The target is an HTH iclR-type domain-containing protein.

Target sequence: MREALWALLMDAARSGRTLTYAEVARSLQLPPPHTIHKAALLIEDLMHSQAASNEPQLASFVVSKARGGLPAPGFFILARELGLYDGAGEGAEARAFVEGEHERCRSMY

Starting antibody Fv, numbered sequentially along each chain: VH: QVQLQQSGPRLVRPSQTLSLTCAISGDSNPNRVKIYSWIRQSPSRGLEWLGRTFYNSNGRNDYAVSVKSRITVNPDTSRNQFTLQLNSVTPEDTALYYCARSKTMLFGGGFVFDYWGQGTLVTVSS VL: QSALTQPASVSGSPGQSITISCTGTSSDVGRLKGVSWYQQHPDKAPKVLLYEVDVRPSGVSSRFSGSKSGNTASLTISGLQAEDQADYHCSSLASRGETVFGGGTKLTVL

The two are predicted to dock like this:
């Protein structure tokens, strides 16, 4: 499941596209109930793994439409915990961080 | 599996510093962030979050505005514990104090408290 | 005075379903996002029942369910049992990044 998530987000990064949490859950065929929460747990695991390996965050390509295309609020909280970002979880500062992670992912992959 | 064991004095005089310790066992994954909080409970205010420490992440802390000027939460990773210091206490700080493990909710945001200490009733009185 | 408003008490009979509400009441509490619920028996520490609005941790009975609509989250207990008699607290993140709790609800099983 980790490898499938990684491959899915790698494809998004190479294509310059984002995915919603629901789209990730569907693409990974996660079984009901709470498929969005199950996807979020996998994304959280990927965030820890990439931070430990000093890799850019593929999780930045998973977004919420309700947040104007920003990742979910907990993405920014966990990014702070991982030492990657110490700013707001919304607004221009958050968008700049996400765009920076997108660029780092495109450069690396 | 995670256990939180509290210790500290149960009676503190007004204007002094309230100090409590929370010992952590069973939370040993070195590749995961660890977040711990102090929460207190009183009949008049109910449950009240006081602060959190990002335990193994250079000692960053968040504090509730109501106590921010008086509170310090100190992680001690070498002893698997963290402490609460609340300065200049008044009788209004009398409460049952809990430590708790906090986990980030990725999708919705915020924190869930999935393991709690046993609680320490602290009385602030002359 | 709590940024999250809960009814002070609710009651029900064994076998019934009851619902406890948790409503954001100030501009400082953002839209209820990640909501968690805790059960507290007398002289015991709180125990998590639900997080992320409706997700049950392992070991929590499926009789407990959660939902959210607008600024109100709800905890529903179906098939009410005597051991459900306890205090129930909701929690969420305020818009300023502080964790807040509701005032608590005392459930009496008649």
């Amino acid at each position: 499941m980790r490898e499938a998530l990684w491959a899915l987000l790698m494809d998004a990064a190479r294509s310059g596209r984002t995915l919603t949490y629901a789209e990730v859950a569907r693409s990974l065929q996660l079984p009901p109930p709470h498929t969005i929460h199950k996807a979020a747990l996998l994304i959280e695991d990927l965030m820890h793994s990439q931070a430990a390996s000093n890799e850019p965050q593929l999780a930045s390509f998973v977004v919420s439409k309700a947040r104007g295309g920003l990742p979910a609020p907990g993405f920014f909280i966990l990014a702070r915990e991982l030492g990657l970002y110490d700013g707001a979880g919304e607004g221009a500062e958050a968008r700049a961080f996400v765009e920076g992670e997108h660029e780092r992912c495109r450069s690396m992959y | 599996q995670v256990q939180l064991q509290q210790s500290g004095p149960r009676l503190v005089r007004p204007s002094q510093t309230l100090s409590l310790t929370c010992a952590i066992s069973g939370d040993s994954n070195p590749n995961r962030v660890k977040i711990y909080s102090w929460i207190r409970q009183s009949p008049s205010r109910g449950l009240e979050w006081l602060g959190r420490t990002f335990y193994n992440s250079n000692g960053r802390n968040d504090y509730a505005v109501s106590v921010k000027s008086r509170i310090t939460v100190n992680p001690d990773t070498s002893r698997n514990q963290f402490t609460l210091q609340l300065n200049s206490v008044t009788p209004e700080d009398t409460a049952l104090y809990y430590c708790a493990r906090s986990k980030t909710m990725l999708f919705g945001g915020g924190f869930v408290f999935d393991y709690w200490g046993q609680g320490t009733l602290v009385t602030v009185s002359s | 005075q709590s940024a999250l408003t809960q009814p002070a008490s609710v009651s029900g009979s064994p076998g019934q379903s009851i619902t406890i509400s948790c409503t954001g009441t100030s501009s400082d509490v953002g839209r209820l996002k990640g909501v968690s619920w805790y059960q507290q028996h007398p002289d015991k520490a709180p125990k998590v029942l639900l997080y992320e609005v409706d997700v049950r941790p392992s070991g929590v009975s499926s009789r407990f369910s959660g939902s959210k609509s607008g600024n109100t989250a709800s905890l529903t207990i179906s098939g009410l049992q005597a051991e459900d008699q306890a205090d129930y607290h909701c929690s969420s993140l305020a818009s300023r990044g502080e964790t807040v709790f509701g005032g608590g609800t005392k459930l009496t099983v008649l």

All structures and binding changes described here were predicted by a computational model, not observed in an experiment.

The first variant carried heavy Thr104Leu, in CDR-H3, and it outperformed the starting design in silico. The threonine had rested against target Ile77 and formed a hydrogen bond with target Glu81. Leucine gave up that bond but covered more of the same target helix, touching Gly74, Ile77 and Leu78. Elsewhere, heavy Arg32 lost its hydrogen bond to target His48, heavy Ile35 lost contact with target Glu81, and heavy Phe54 with target Arg80. A better fit to this nonpolar patch apparently outweighed those losses, and the variant became the current lead.

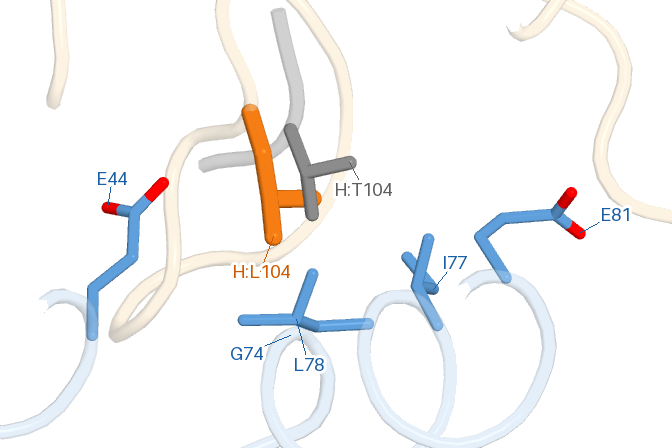
Heavy Thr104Leu, with the old side chain in gray, the new one in orange, and target Glu44, Gly74, Ile77, Leu78 and Glu81 in blue. These views use one predicted model apiece and draw its polar contacts as dashes; the description keeps to bonds found in a majority of the models.

Heavy Phe54Tyr, in CDR-H2, was predicted to be damaging relative to the current lead. Both rings lay against target Glu81, and the hydroxyl group that distinguishes tyrosine gained no hydrogen bond to the target. The contacts did not explain the drop, and phenylalanine stayed.

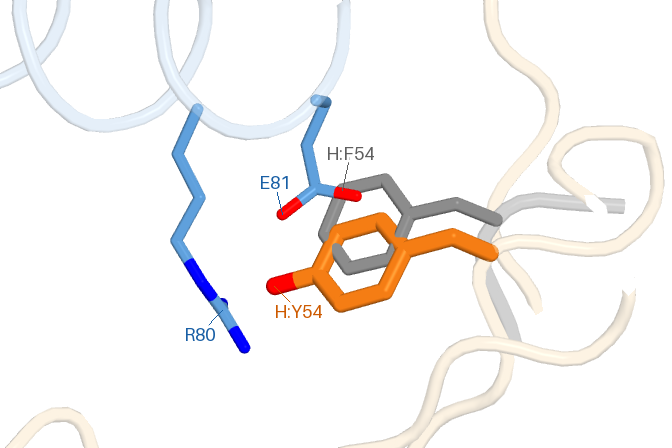
Heavy Phe54Tyr beside target Arg80 and Glu81.

In CDR-L1, light Lys33Leu was predicted to be tolerated, performing about as well as the current lead. Neither residue made lasting contact with the target, which may be why exchanging a positive charge for a hydrophobic side chain mattered so little. The replacement was not carried forward.

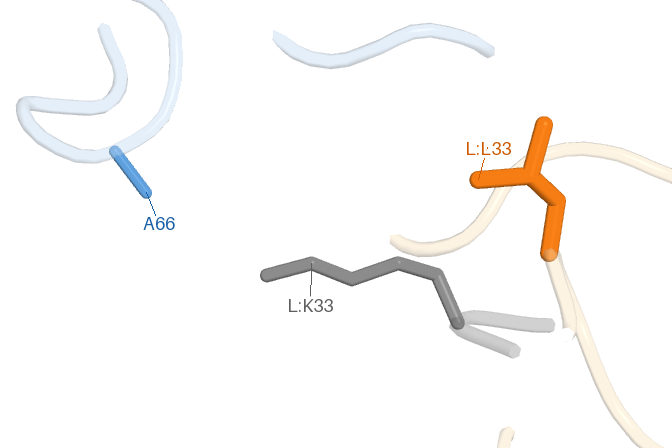
Light Lys33Leu, shown with target Ala66.

The next variant, heavy Leu106Asn in CDR-H3, underperformed by a wide margin in silico. Leucine had nestled against target Ala40, Ile43 and Gly74, while its backbone formed a hydrogen bond with the backbone of that glycine. With asparagine, the model could not place the antibody reliably. The two side chains are similar in size, so polarity was the likelier problem: an amide is costly to pull out of water and set among nonpolar groups. Leucine was retained.

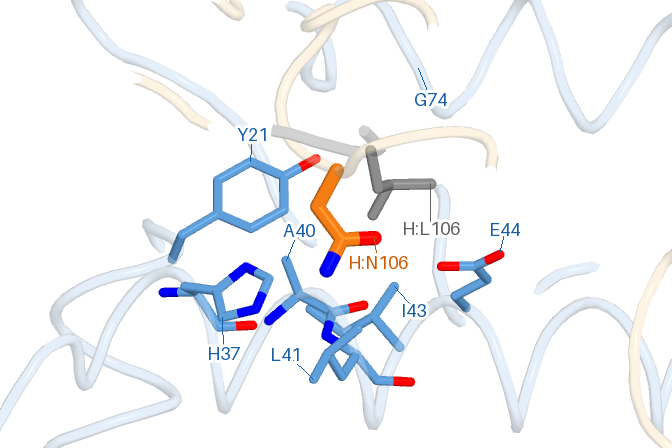
Heavy Leu106Asn laid onto the earlier design's pose, among target residues including Ala40, Ile43, Glu44 and Gly74.

Heavy Gly109Leu, further along CDR-H3, was predicted to be severely damaging. The glycine had only grazed target Pro73, Gly74 and Ile77, yet the variant had no dependable binding arrangement. Glycine fits where a side chain cannot and allows backbone angles that strain other residues, and either property could have mattered here. The current lead was unchanged.

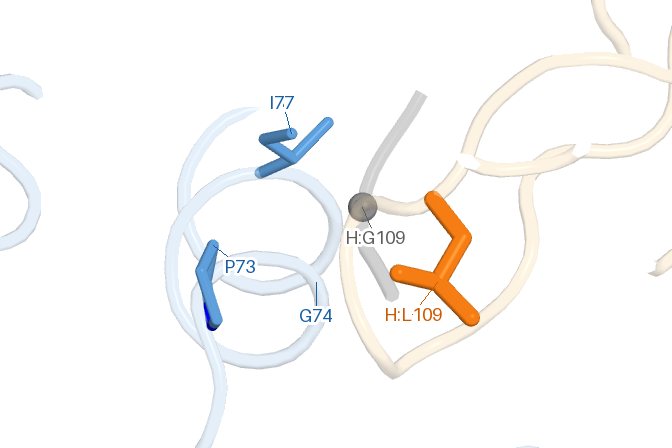
Heavy Gly109Leu next to target Pro73, Gly74 and Ile77.

With heavy Leu104Asn in CDR-H3, the design greatly underperformed the current lead in silico. Leucine had spanned target Gly74, Ile77 and Leu78. Asparagine still touched target Ile77 and formed a hydrogen bond to the backbone of Gly74, but it no longer reached Leu78. Heavy Arg32 regained its hydrogen bond to target His48 while losing a salt bridge to target Glu44, and light Asp54 lost both its hydrogen bond and its packing with target His34.

Threonine and asparagine had each offered a hydrogen bond from heavy position 104, and both fared worse than leucine. That suggested nonpolar coverage was worth more at this spot. Leucine was kept.

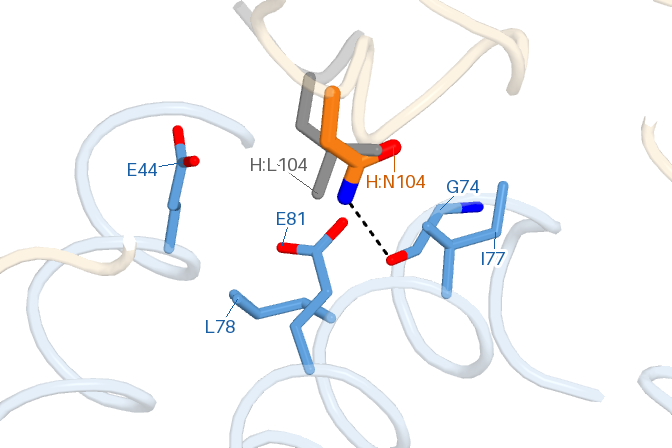
Heavy Leu104Asn with target Glu44, Gly74, Ile77, Leu78 and Glu81.

Heavy Ser57Asn, in CDR-H2, came out about level with the current lead in silico. In that design the serine only brushed target Glu81, whereas asparagine formed a hydrogen bond to its backbone. A new hydrogen bond often just replaces one made with water, which could explain the lack of a gain. Serine remained in place.

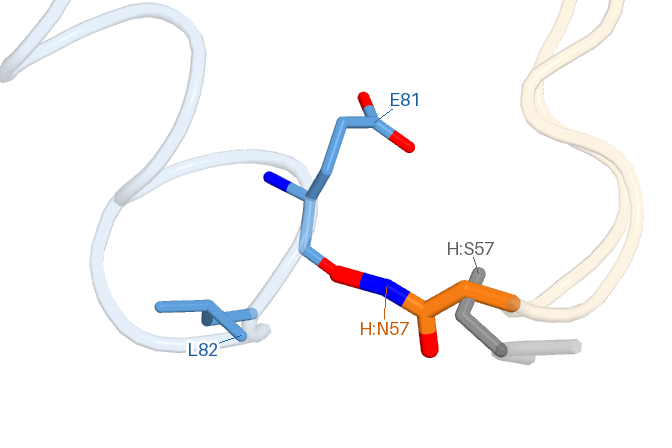
Heavy Ser57Asn near target Glu81 and Leu82.

The CDR-H3 replacement heavy Gly109Asn was predicted to be highly damaging and was discarded. Where glycine had allowed a glancing approach to target Pro73, Gly74 and Ile77, asparagine left the model uncertain how the proteins met. Since a polar and a nonpolar replacement had both failed, the likely requirement was glycine's small size or backbone freedom.

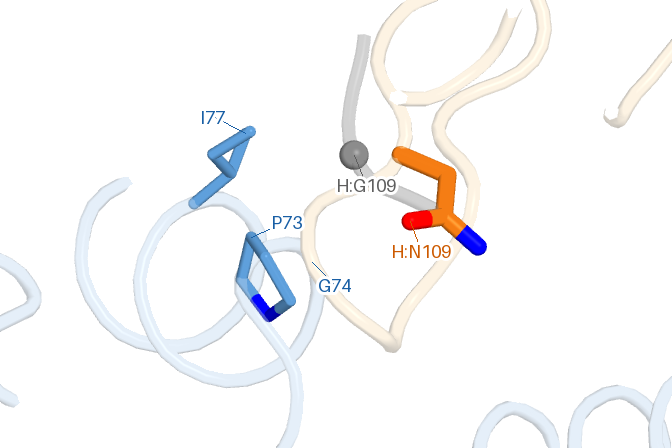
Heavy Gly109Asn superimposed on the earlier design's pose, with target Pro73, Gly74 and Ile77.

In CDR-L2, light Val55His underperformed the current lead in silico. Valine and histidine both sat against target His34 and His37, and the variant even added contacts between heavy Val33 and target Leu78 and between heavy Arg60 and target Arg80. These changes did not account for the result, though a polar ring may have suited the site less well than a branched aliphatic side chain. Valine stayed.

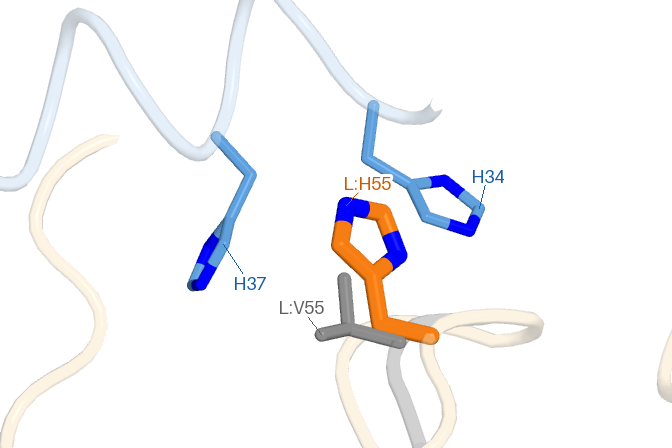
Light Val55His alongside target His34 and His37.

Heavy Phe107Asp, in CDR-H3, was predicted to be damaging. Phenylalanine had leaned on target Tyr21 and Ile36, and aspartate reached only the tyrosine. The salt bridge from heavy Asp62 to target Arg80 also disappeared, as did the contact of heavy Leu106 with target Ala40 and the packing of light Asp54 against target His34. In exchange, heavy Arg32 formed a hydrogen bond to target His48, heavy Val33 met target Leu78, and heavy Phe54 met target Ile77. A short, charged side chain was probably a poor match for the hydrophobic surface the ring had covered, and the variant was set aside.

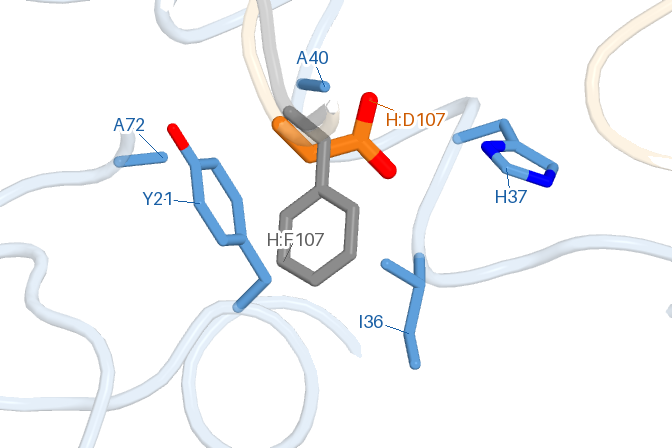
Heavy Phe107Asp among target Tyr21, Ile36, His37, Ala40 and Ala72.

A variant with light Glu52Gly, in CDR-L2, underperformed sharply in silico. The glutamate had made only marginal contact with target His37, and glycine made no consistent contact at all. Meanwhile, heavy Val33 picked up target Leu78, heavy Phe54 picked up target Ile77, and heavy Ser57 gained a hydrogen bond to target Glu81. None of this explained so large a decline. One possibility is that glycine loosened the loop, which also presented residues to target His34 and His37. Glutamate was retained.

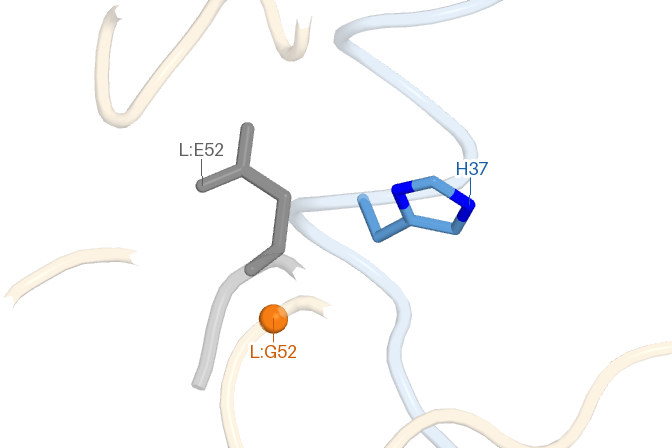
Light Glu52Gly, shown with target His37.

Light Asp54Tyr, in the same loop, was predicted to be damaging. Aspartate had both touched target His34 and formed a hydrogen bond with it, while tyrosine kept the contact without the bond. The missing bond, the lost charge or the added bulk could each have contributed, and this replacement could not separate them. It was not adopted.

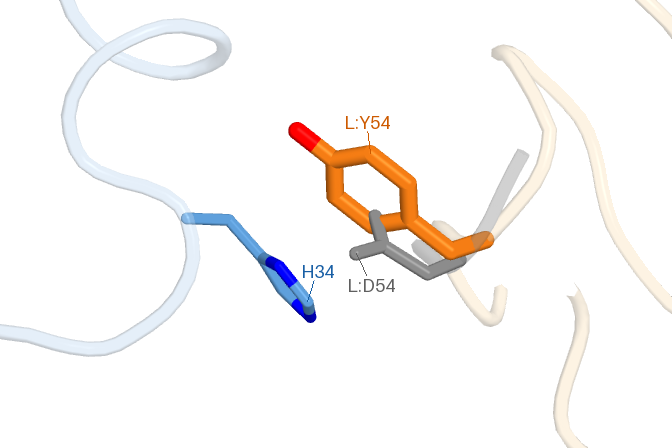
Light Asp54Tyr beside target His34.

Heavy Phe107Ile, in CDR-H3, was predicted to be advantageous. Isoleucine preserved the contacts with target Tyr21 and Ile36 and extended them to target Ala40. Together with the aspartate result, this suggested that the site favored a hydrophobic residue and fitted a branched one better than a flat ring. Light Asp54 lost its hydrogen bond and packing with target His34, so that interaction was apparently dispensable. The variant became the current lead, carrying heavy Thr104Leu + Phe107Ile.

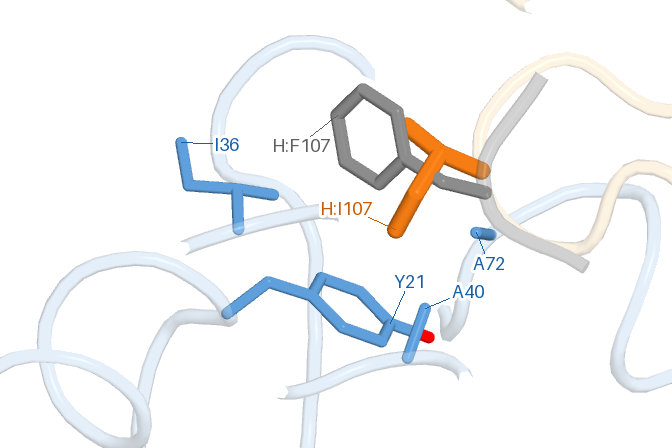
Heavy Phe107Ile with target Tyr21, Ile36, Ala40 and Ala72.

On this background, light Val55Ile in CDR-L2 was predicted to be tolerated, with no clear gain or loss. Isoleucine met target His34 and His37 just as valine had. Unlike histidine, it preserved the branched, nonpolar character of the position, which may be why it did no harm. The current lead kept its valine.

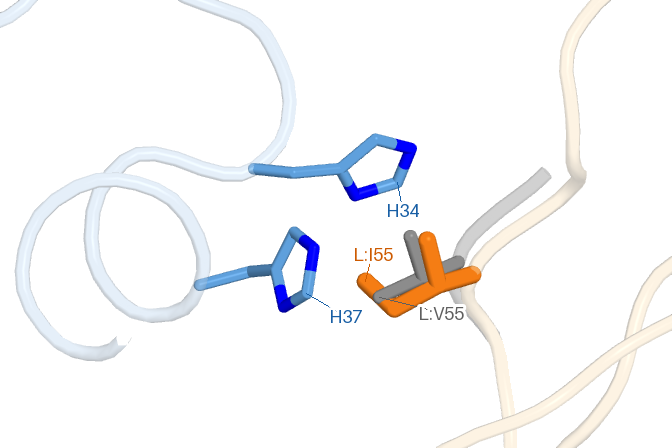
Light Val55Ile next to target His34 and His37.

Heavy Phe54Tyr, in CDR-H2, was then tried again, and it roughly matched the current lead in silico. Either ring contacted target Glu81, and heavy Arg60 gained packing against target Arg80. The same replacement had underperformed before heavy Phe107Ile was present, and the contacts gave no clear reason for the difference. Tyrosine helped in neither setting and was left out.

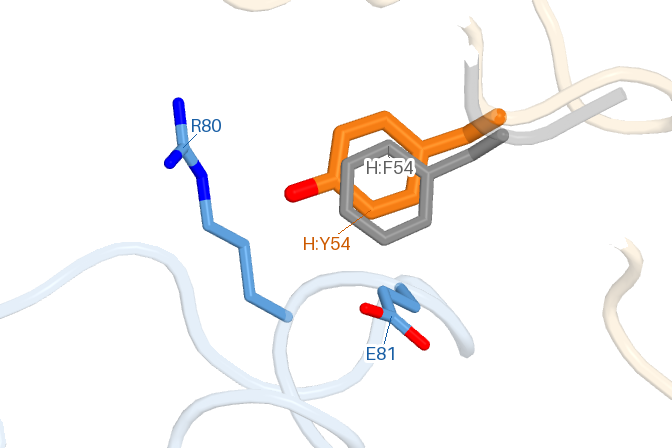
Heavy Phe54Tyr, shown with target Arg80 and Glu81.

The best design overall was heavy Thr104Leu + Phe107Ile. It far outperformed the starting antibody in silico, and its interface was predicted with confidence.

Final sequences: VH: QVQLQQSGPRLVRPSQTLSLTCAISGDSNPNRVKIYSWIRQSPSRGLEWLGRTFYNSNGRNDYAVSVKSRITVNPDTSRNQFTLQLNSVTPEDTALYYCARSKLMLIGGGFVFDYWGQGTLVTVSS VL: QSALTQPASVSGSPGQSITISCTGTSSDVGRLKGVSWYQQHPDKAPKVLLYEVDVRPSGVSSRFSGSKSGNTASLTISGLQAEDQADYHCSSLASRGETVFGGGTKLTVL

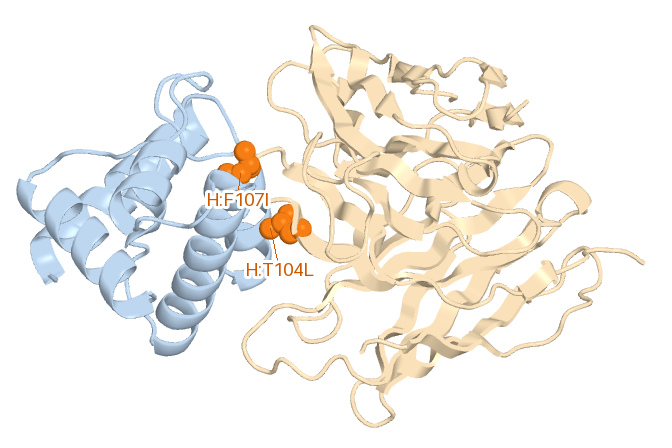
The whole final complex, with the target in pale blue, the binder in pale orange, and the side chains of heavy Thr104Leu + Phe107Ile as orange spheres.

For this target, the predictions favored a hydrophobic CDR-H3 fitted closely to the helices. That meant leucine at heavy 104 against target Gly74, Ile77 and Leu78, leucine at heavy 106 against target Ala40, Ile43, Glu44 and Gly74, and isoleucine at heavy 107 against target Tyr21, Ile36 and Ala40, with glycine kept at heavy 109. On the light chain, they favored glutamate at 52, aspartate at 54, and valine or isoleucine at 55 facing target His34 and His37.

Around that core, the final model showed salt bridges from heavy Arg32 to target Glu44 and Asp45, heavy Arg60 to target Asp86, and heavy Asp62 to target Arg80. Heavy Phe111 lay against target Ile77, and light Tyr51 formed a hydrogen bond with target His37. These binder positions were never varied, so their importance remained untested.

The predictions argued against polar or charged side chains at heavy 104, 106 and 107, added bulk at heavy 109, and glycine, tyrosine and histidine at light 52, 54 and 55, respectively. Both predicted gains came from branched, nonpolar side chains that reached more of the target's hydrophobic surface.